The target is a HEAT repeat domain-containing protein from the Burkholderia cepacia complex.

Target sequence: MRNLCHALEAIVEPDWPALTSPCVAALVSPRPGTRYWAAFELGRLRDPAAIPALERASGDSVSEVREEVASALKRTRNWAP

Starting nanobody, numbered sequentially along the chain: QVQLQESGGGLVQAGGSLRLSCAASGIALSDNVVAWYRQTPGKQRERIAIIFPGGITAYVDSVKGRFTISRDDAKNTMYLQMNSLIPEDTAVYYCNLGDLEIPPPAPFWGRGTQVTVSS

Backbone model:
């Protein structure tokens, strides 16, 4: 959490659109840390293209990952340009 | 235990080049999401380049086209090639990874490596 959150808090630019595709791929990583990281990053990016992948990840076996996926979905669905 | 060590910084004239290294032990960099960050005094640390498992890369706009992140899997070392340096690139540069475990441990930033670009 802090390592990932601290590193991401150092990023002041809101938009790295090139990250959506590799972060979506990372949502199915065998490593729970990578799935957690990917969900957090997608929630920060708020790209609607990630919604189907986040929905598929909602049933993750790890509770912290499920919670982060749910947060990312809420942030992305509630984003109003 | 996981250890990352930055090196390769120094003083360089504007327009010059440097290559930074991040040597890792305790993990395979090829299995992790690893990034370069920089920080100037009084400002927040910013992520500037990232490399994913499988080799996909991304950059913040201010360095795109000038900086190249790469990885040598045999040496378990990540690099940042910095070309066309400008004084605004002066900062301490760090490497770190964000996907190690859940919950992530409190981050330990090393000393970093200082890059100073003179006009």
């Amino acid at each position: 959490m802090r390592n990932l959150c601290h590193a991401l808090e150092a990023i002041v630019e809101p938009d790295w659109p090139a990250l959506t595709s590799p972060c979506v791929a990372a949502l199915v990583s065998p490593r729970p840390g990578t799935r957690y990281w990917a969900a957090f990053e997608l929630g920060r990016l708020r790209d609607p293209a990630a919604i189907p992948a986040l929905e598929r990840a909602s049933g993750d076996s790890v509770s912290e990952v499920r919670e982060e996926v749910a947060s990312a979905l809420k942030r992305t669905r509630n984003w109003a340009p | 235990q996981v250890q990352l060590q930055e090196s390769g910084g120094g003083l360089v004239q504007a327009g010059g080049s440097l290559r930074l290294s991040c040597a890792a032990s305790g993990i395979a960099l090829s299995d992790n999401v690893v990034a370069w960050y920089r920080q100037t005094p009084g400002k927040q640390r910013e992520r500037i380049a990232i490399i994913f498992p499988g080799g996909i890369t991304a950059y913040v706009d201010s360095v795109k086209g000038r900086f190249t992140i790469s990885r040598d899997d045999a040496k378990n070392t990540m690099y940042l090639q910095m070309n066309s340096l400008i004084p605004e690139d002066t900062a301490v540069y760090y490497c770190n990874l964000g996907d190690l475990e859940i919950p992530p441990p409190a981050p330990f930033w090393g000393r970093g490596t200082q890059v100073t670009v003179s006009s």

Every structure and outcome here is a model's prediction, not a lab result.

## Mutant 1

The swaps were tyrosine 59 to phenylalanine, asparagine 96 to arginine and glutamate 101 to leucine. Tyr59 (CDR2) grazed target Trp16; in CDR3, Asn96 grazed target Asn3 and Glu101 had no steady partner. Predicted call: worse. Leu101 settled on target Pro32, Gly33 and Tyr36, but the binder shifted and its Ile102 lost two of those partners, so the leucine may merely have displaced its neighbor.

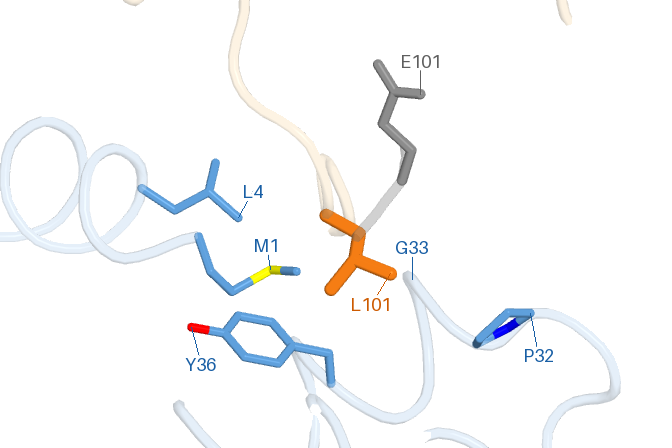
Glutamate 101 to leucine near target Pro32, Gly33 and Tyr36, with the old side chain gray, the new orange and the target blue. These views use one predicted model apiece and draw its polar contacts as dashes; the text goes by what most predictions agree on, which may be fewer bonds.

## Mutant 2

Next came alanine 58 to tyrosine, aspartate 99 to asparagine and proline 104 to isoleucine. Ala58 (CDR2) lay against target Trp16 and Leu19. In CDR3, Asp99 salt-bridged target Arg31 and hydrogen-bonded to Thr34, while Pro104 brushed the target's N-terminus. The model expected binding to fall sharply. It could not place the binder reliably, so crowding at 58 and lost charge at 99 are only guesses.

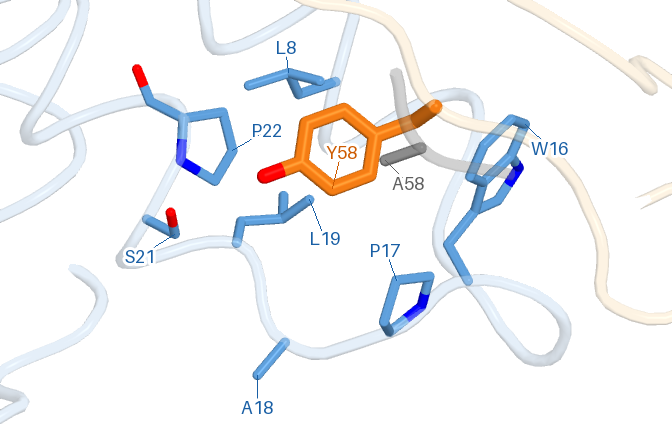
Alanine 58 to tyrosine near target Trp16 and Leu19.

## Mutant 3

This combined phenylalanine 52 to tryptophan, leucine 100 to methionine and alanine 106 to threonine. Phe52 (CDR2) contacted target Leu19, Pro22, Cys23 and Trp37; Leu100 skimmed target Arg31, and Ala106 was unengaged. Honestly, the prediction looked like a step backward. Met100 made backbone hydrogen bonds with target Gly33 and Thr34, but binder Asp99 lost Thr34 and Trp52 lost target Cys23. The larger ring may have pushed the binder aside.

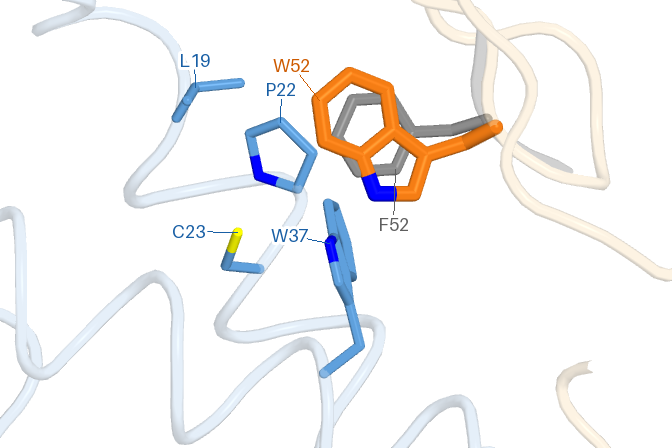
Phenylalanine 52 to tryptophan near target Leu19, Pro22 and Trp37.

## Mutant 4

Binder Asp31 (CDR1), Tyr59 and Gly98 (CDR3) touched the target only lightly, the glycine at Leu4 and Trp37. With aspartate 31 to asparagine, tyrosine 59 to asparagine and glycine 98 to lysine swapped in, predicted binding ended up weaker. Asn31 gained a backbone hydrogen bond to target Arg31, Lys98 only grazed target Glu13 and Trp37, and Asp99 lost its salt bridge as the pose moved. Possibly the lysine added charge without finding a firm partner.

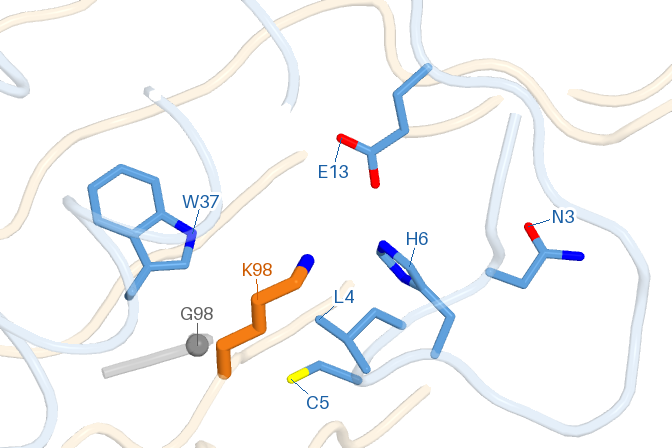
Glycine 98 to lysine near target Glu13 and Trp37.

## Mutant 5

The swaps were asparagine 32 to lysine, aspartate 99 to glycine and proline 104 to isoleucine. Asn32 (CDR1) and Asp99 both held target Arg31, and Pro104 skirted the target's N-terminus. In the model, this variant performed far worse than the running best. Lys32 and Ile104 found no lasting contact, and Gly99 only brushed target Trp37. Removing two partners of the arginine while adding positive charge nearby probably hurt.

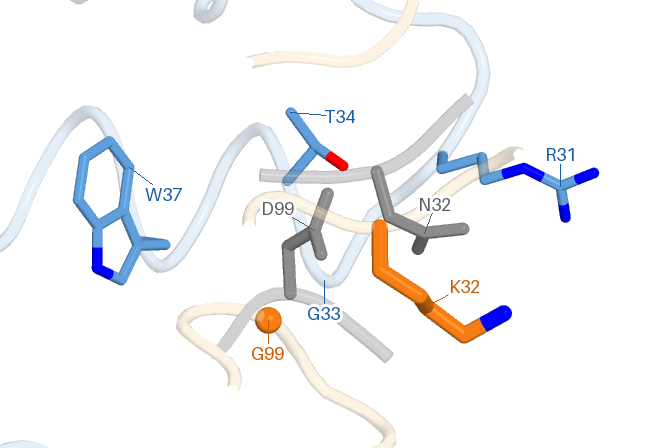
Aspartate 99 to glycine and asparagine 32 to lysine near target Arg31 and Thr34.

## Mutant 6

Aspartate 31 to glycine, glycine 98 to threonine and proline 103 to valine replaced two marginal contacts and an unengaged CDR3 proline. The complex was predicted to be tighter than with the running best, and all three swaps were carried forward.

Gly31 made a backbone hydrogen bond to target Arg31, Thr98 grazed target Trp37, and Val103 met target Pro32 and Glu64. The pose shifted, bringing binder Pro53 onto target Trp37 and binder Leu100 onto target Gly33 and Thr34. The added packing apparently outweighed Asp99 losing its salt bridge and its bond to Thr34.

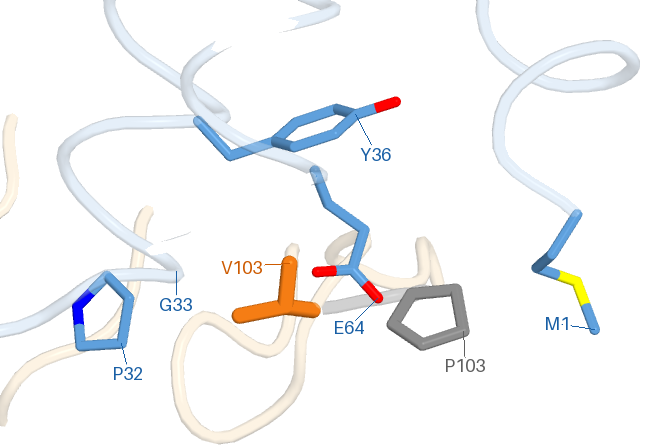
Proline 103 to valine near target Pro32 and Glu64.

## Mutant 7

Next were asparagine 32 to aspartate, proline 53 to tyrosine and valine 103 to leucine. Asn32 now only grazed target Arg31, Pro53 (CDR2) rested on target Thr34 and Trp37, and Val103 on target Pro32 and Glu64. Predicted call: worse. Asp32 salt-bridged the arginine and Leu103 added target Tyr36, but Tyr53 left Trp37 for target Ala25, Ala26 and Ser29. Losing the rigid proline's fit may have outweighed those gains.

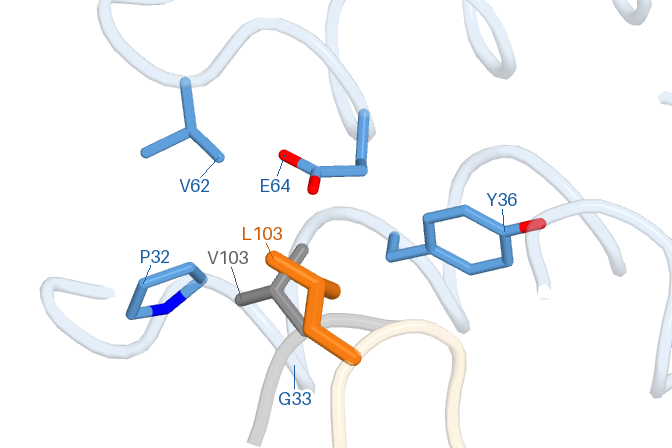
Valine 103 to leucine near target Pro32, Tyr36 and Glu64.

## Mutant 8

This combined valine 33 to methionine, isoleucine 50 to valine and proline 104 to tryptophan. Val33 (CDR1) touched target Trp37, Ile50 (CDR2) spanned target Trp16 and Trp37, and Pro104 met target Arg2 and Tyr36. Binding was expected to drop steeply. No dependable pose emerged to explain it, though the two larger side chains may not have fit.

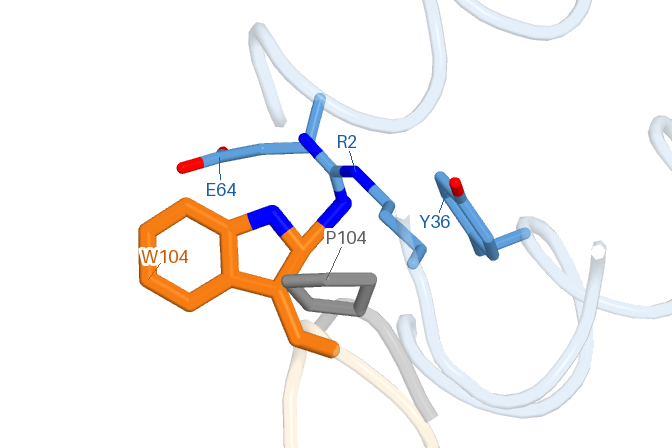
Proline 104 to tryptophan near target Arg2, Tyr36 and Glu64.

## Mutant 9

The swaps were glycine 31 to serine, valine 33 to leucine and phenylalanine 52 to leucine. Gly31 bonded to target Arg31, while Val33 and Phe52 shared target Trp37. Honestly, the modelled mutant looked like a wash and was not kept. Ser31 retained the backbone bond and both leucines still reached Trp37, although binder Ile50 and Pro105 lost it. Similar hydrophobic side chains seemed able to stand in.

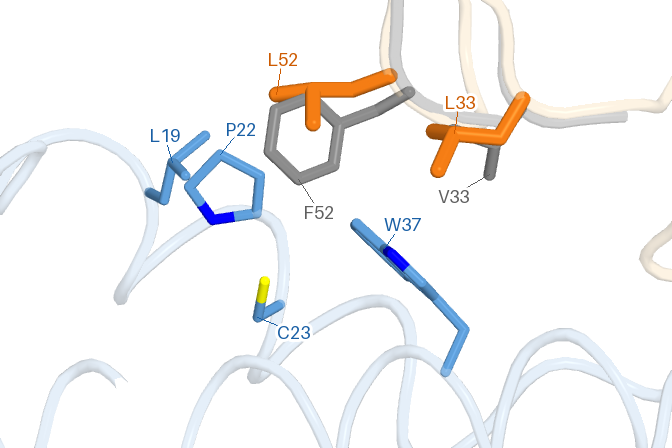
Phenylalanine 52 to leucine and valine 33 to leucine near target Leu19, Pro22 and Trp37.

## Mutant 10

Ile50 spanned target Trp16 and Trp37, Ile56 (CDR2) had no steady partner, and Leu100 covered target Gly33, Thr34 and Trp37. Swapping isoleucine 50 to valine, isoleucine 56 to valine and leucine 100 to alanine gave a weaker predicted binder. Val56 picked up target Pro22, but binder positions 50, 53 and 100 all lost Trp37. The shorter side chains probably left that ring poorly covered.

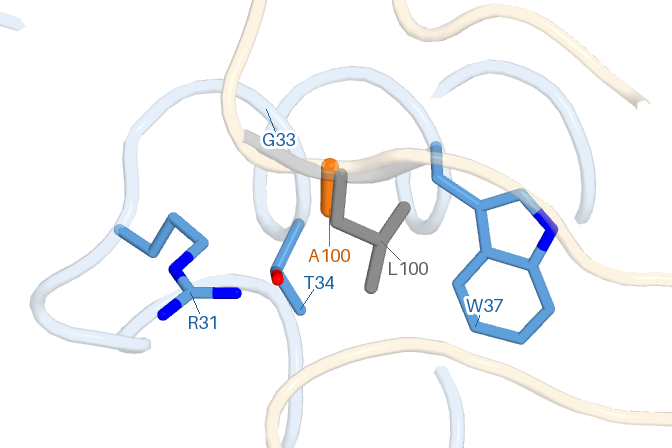
Leucine 100 to alanine near target Gly33, Thr34 and Trp37.

## Mutant 11

Next came isoleucine 50 to arginine, isoleucine 102 to threonine and proline 105 to serine. Ile50 touched target Trp16 and Trp37, Ile102 skimmed target Gly33, and Pro105 (CDR3) sat against target Gly33, Tyr36 and Trp37. The variant's computed performance fell far below the running best's. Arg50 traded Trp37 for a salt bridge to target Glu41, while Thr102 and Ser105 made only glancing contacts. Polar groups seemed poor replacements for nonpolar packing.

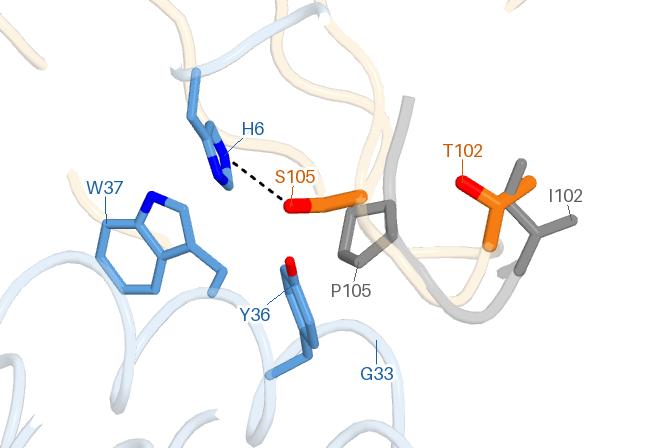
Proline 105 to serine and isoleucine 102 to threonine near target Gly33, Tyr36 and Trp37.

## Mutant 12

This combined proline 53 to alanine, leucine 100 to phenylalanine and valine 103 to asparagine. Pro53 and Leu100 shared target Thr34 and Trp37, and Val103 met target Pro32 and Glu64. The complex was predicted to be much looser. Ala53 and Asn103 disengaged, and Phe100 traded Thr34 for target Tyr36 in a shifted pose. Its ring may also have displaced binder Pro105, which lost target Gly33 and Trp37.

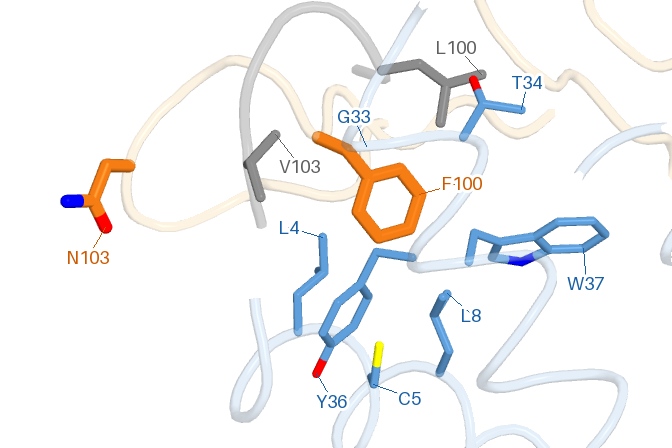
Leucine 100 to phenylalanine and valine 103 to asparagine near target Gly33, Tyr36 and Trp37.

## Mutant 13

The swaps were phenylalanine 52 to isoleucine, glutamate 101 to tyrosine and proline 107 to phenylalanine. Phe52 occupied the patch around target Leu19, Glu101 now salt-bridged target Arg31, and Pro107 (CDR3) touched target Cys5. Predicted call: about the same, so the running best stayed. Ile52 kept most of the patch, Tyr101 hydrogen-bonded to the arginine, and Phe107 reached target Leu4, Ala7 and Leu8. New packing perhaps offset the lost salt bridge.

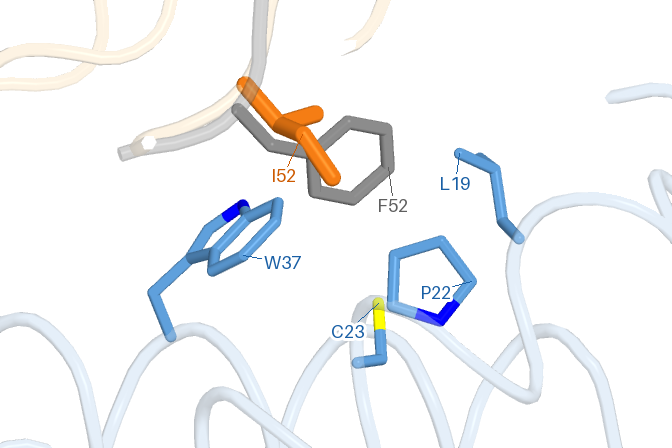
Phenylalanine 52 to isoleucine near target Leu19, Pro22 and Trp37.

## Mutant 14

Next were phenylalanine 52 to leucine, isoleucine 102 to valine and proline 107 to glutamate. Phe52 sat in that same patch, Ile102 grazed target Gly33, and Pro107 touched target Cys5. The model expected binding to rise, and all three swaps were carried forward.

Glu107 formed a salt bridge and a backbone hydrogen bond with target Arg2, while binder Pro105 gained a backbone bond to target Leu4. Leu52 and Val102 found no new partners, so gripping the target's N-terminal loop is the likeliest explanation, though no mutant isolated it.

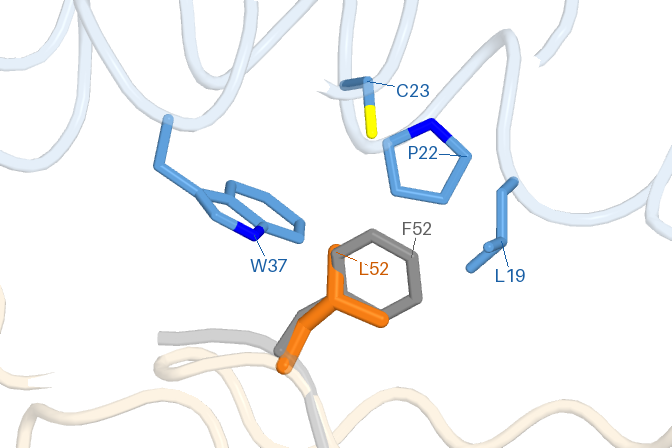
Phenylalanine 52 to leucine near target Leu19, Pro22 and Trp37.

## Mutant 15

This combined leucine 100 to tryptophan, valine 102 to leucine and glutamate 107 to phenylalanine. Leu100 covered target Gly33, Thr34 and Trp37, Val102 brushed target Gly33, and Glu107 held target Arg2. Honestly, the prediction looked like a big step backward. Trp100 and Leu102 lost Gly33, and Phe107 moved to target Cys5, Leu8 and Phe40. Backbone bonds to target Arg2, Leu4 and Arg31 vanished along with the salt bridge, and aromatic bulk apparently could not compensate.

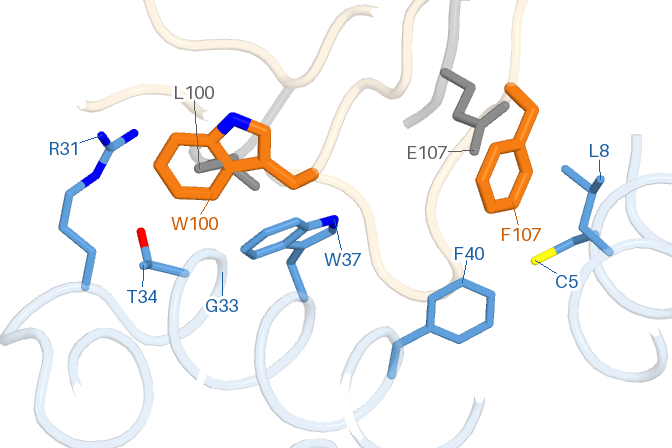
Leucine 100 to tryptophan and glutamate 107 to phenylalanine near target Leu8, Trp37 and Phe40.

## Mutant 16

Gly31 bonded to target Arg31, Pro104 rested on target Tyr36, and Ala106 on target Met1. With glycine 31 to glutamate, proline 104 to asparagine and alanine 106 to leucine, predicted binding ended up weaker. Yet Glu31 added a salt bridge to the arginine, Asn104 hydrogen-bonded to the tyrosine, and Leu106 added target Asn3. The contacts don't explain this result; losing the proline may have loosened CDR3.

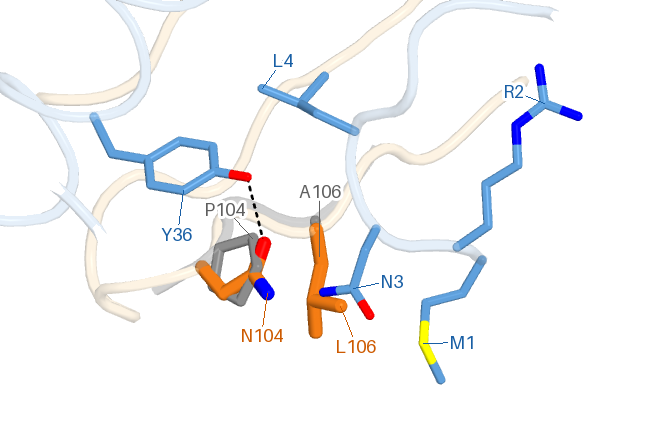
Proline 104 to asparagine and alanine 106 to leucine near target Met1, Asn3 and Tyr36.

## What the predictions favor

The overall best was mutant 14, predicted to bind far better than the start, with a confidently modelled interface. It carried Gly31, Thr98 and Val103 from mutant 6, plus Leu52, Val102 and Glu107.

Final sequence: QVQLQESGGGLVQAGGSLRLSCAASGIALSGNVVAWYRQTPGKQRERIAIILPGGITAYVDSVKGRFTISRDDAKNTMYLQMNSLIPEDTAVYYCNLTDLEVVPPAEFWGRGTQVTVSS

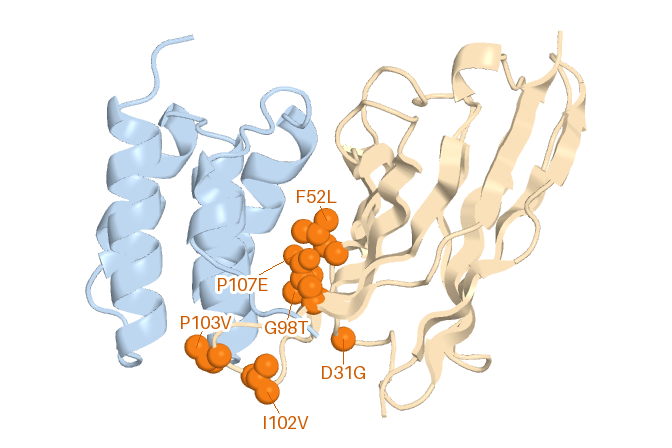
The final complex, with the target pale blue, the binder pale orange and side chains that differ from the start as orange spheres.

The predictions favor moderately sized nonpolar side chains: binder Val33, Leu52 and Leu100 around target Trp37, and binder Ile50, Ile56, Ala58 and Val60 across target Trp16, Leu19 and Pro22. In CDR3, they favor Val103 against target Pro32 and prolines 104 and 105 against target Tyr36. The preferred polar anchors are Gly31's backbone bond to target Arg31, framework Arg47 paired with target Glu41, and Glu107 paired with target Arg2, supported by backbone bonds along the target's N-terminus.

Since swaps always came together, the warnings are tentative. The predictions disfavor aromatics or alanine at binder position 100, polar residues at 103 or 105, shortening or charging Ile50, and replacing Pro53 or Pro104. They also argue against buying a new salt bridge at the cost of a well-seated proline.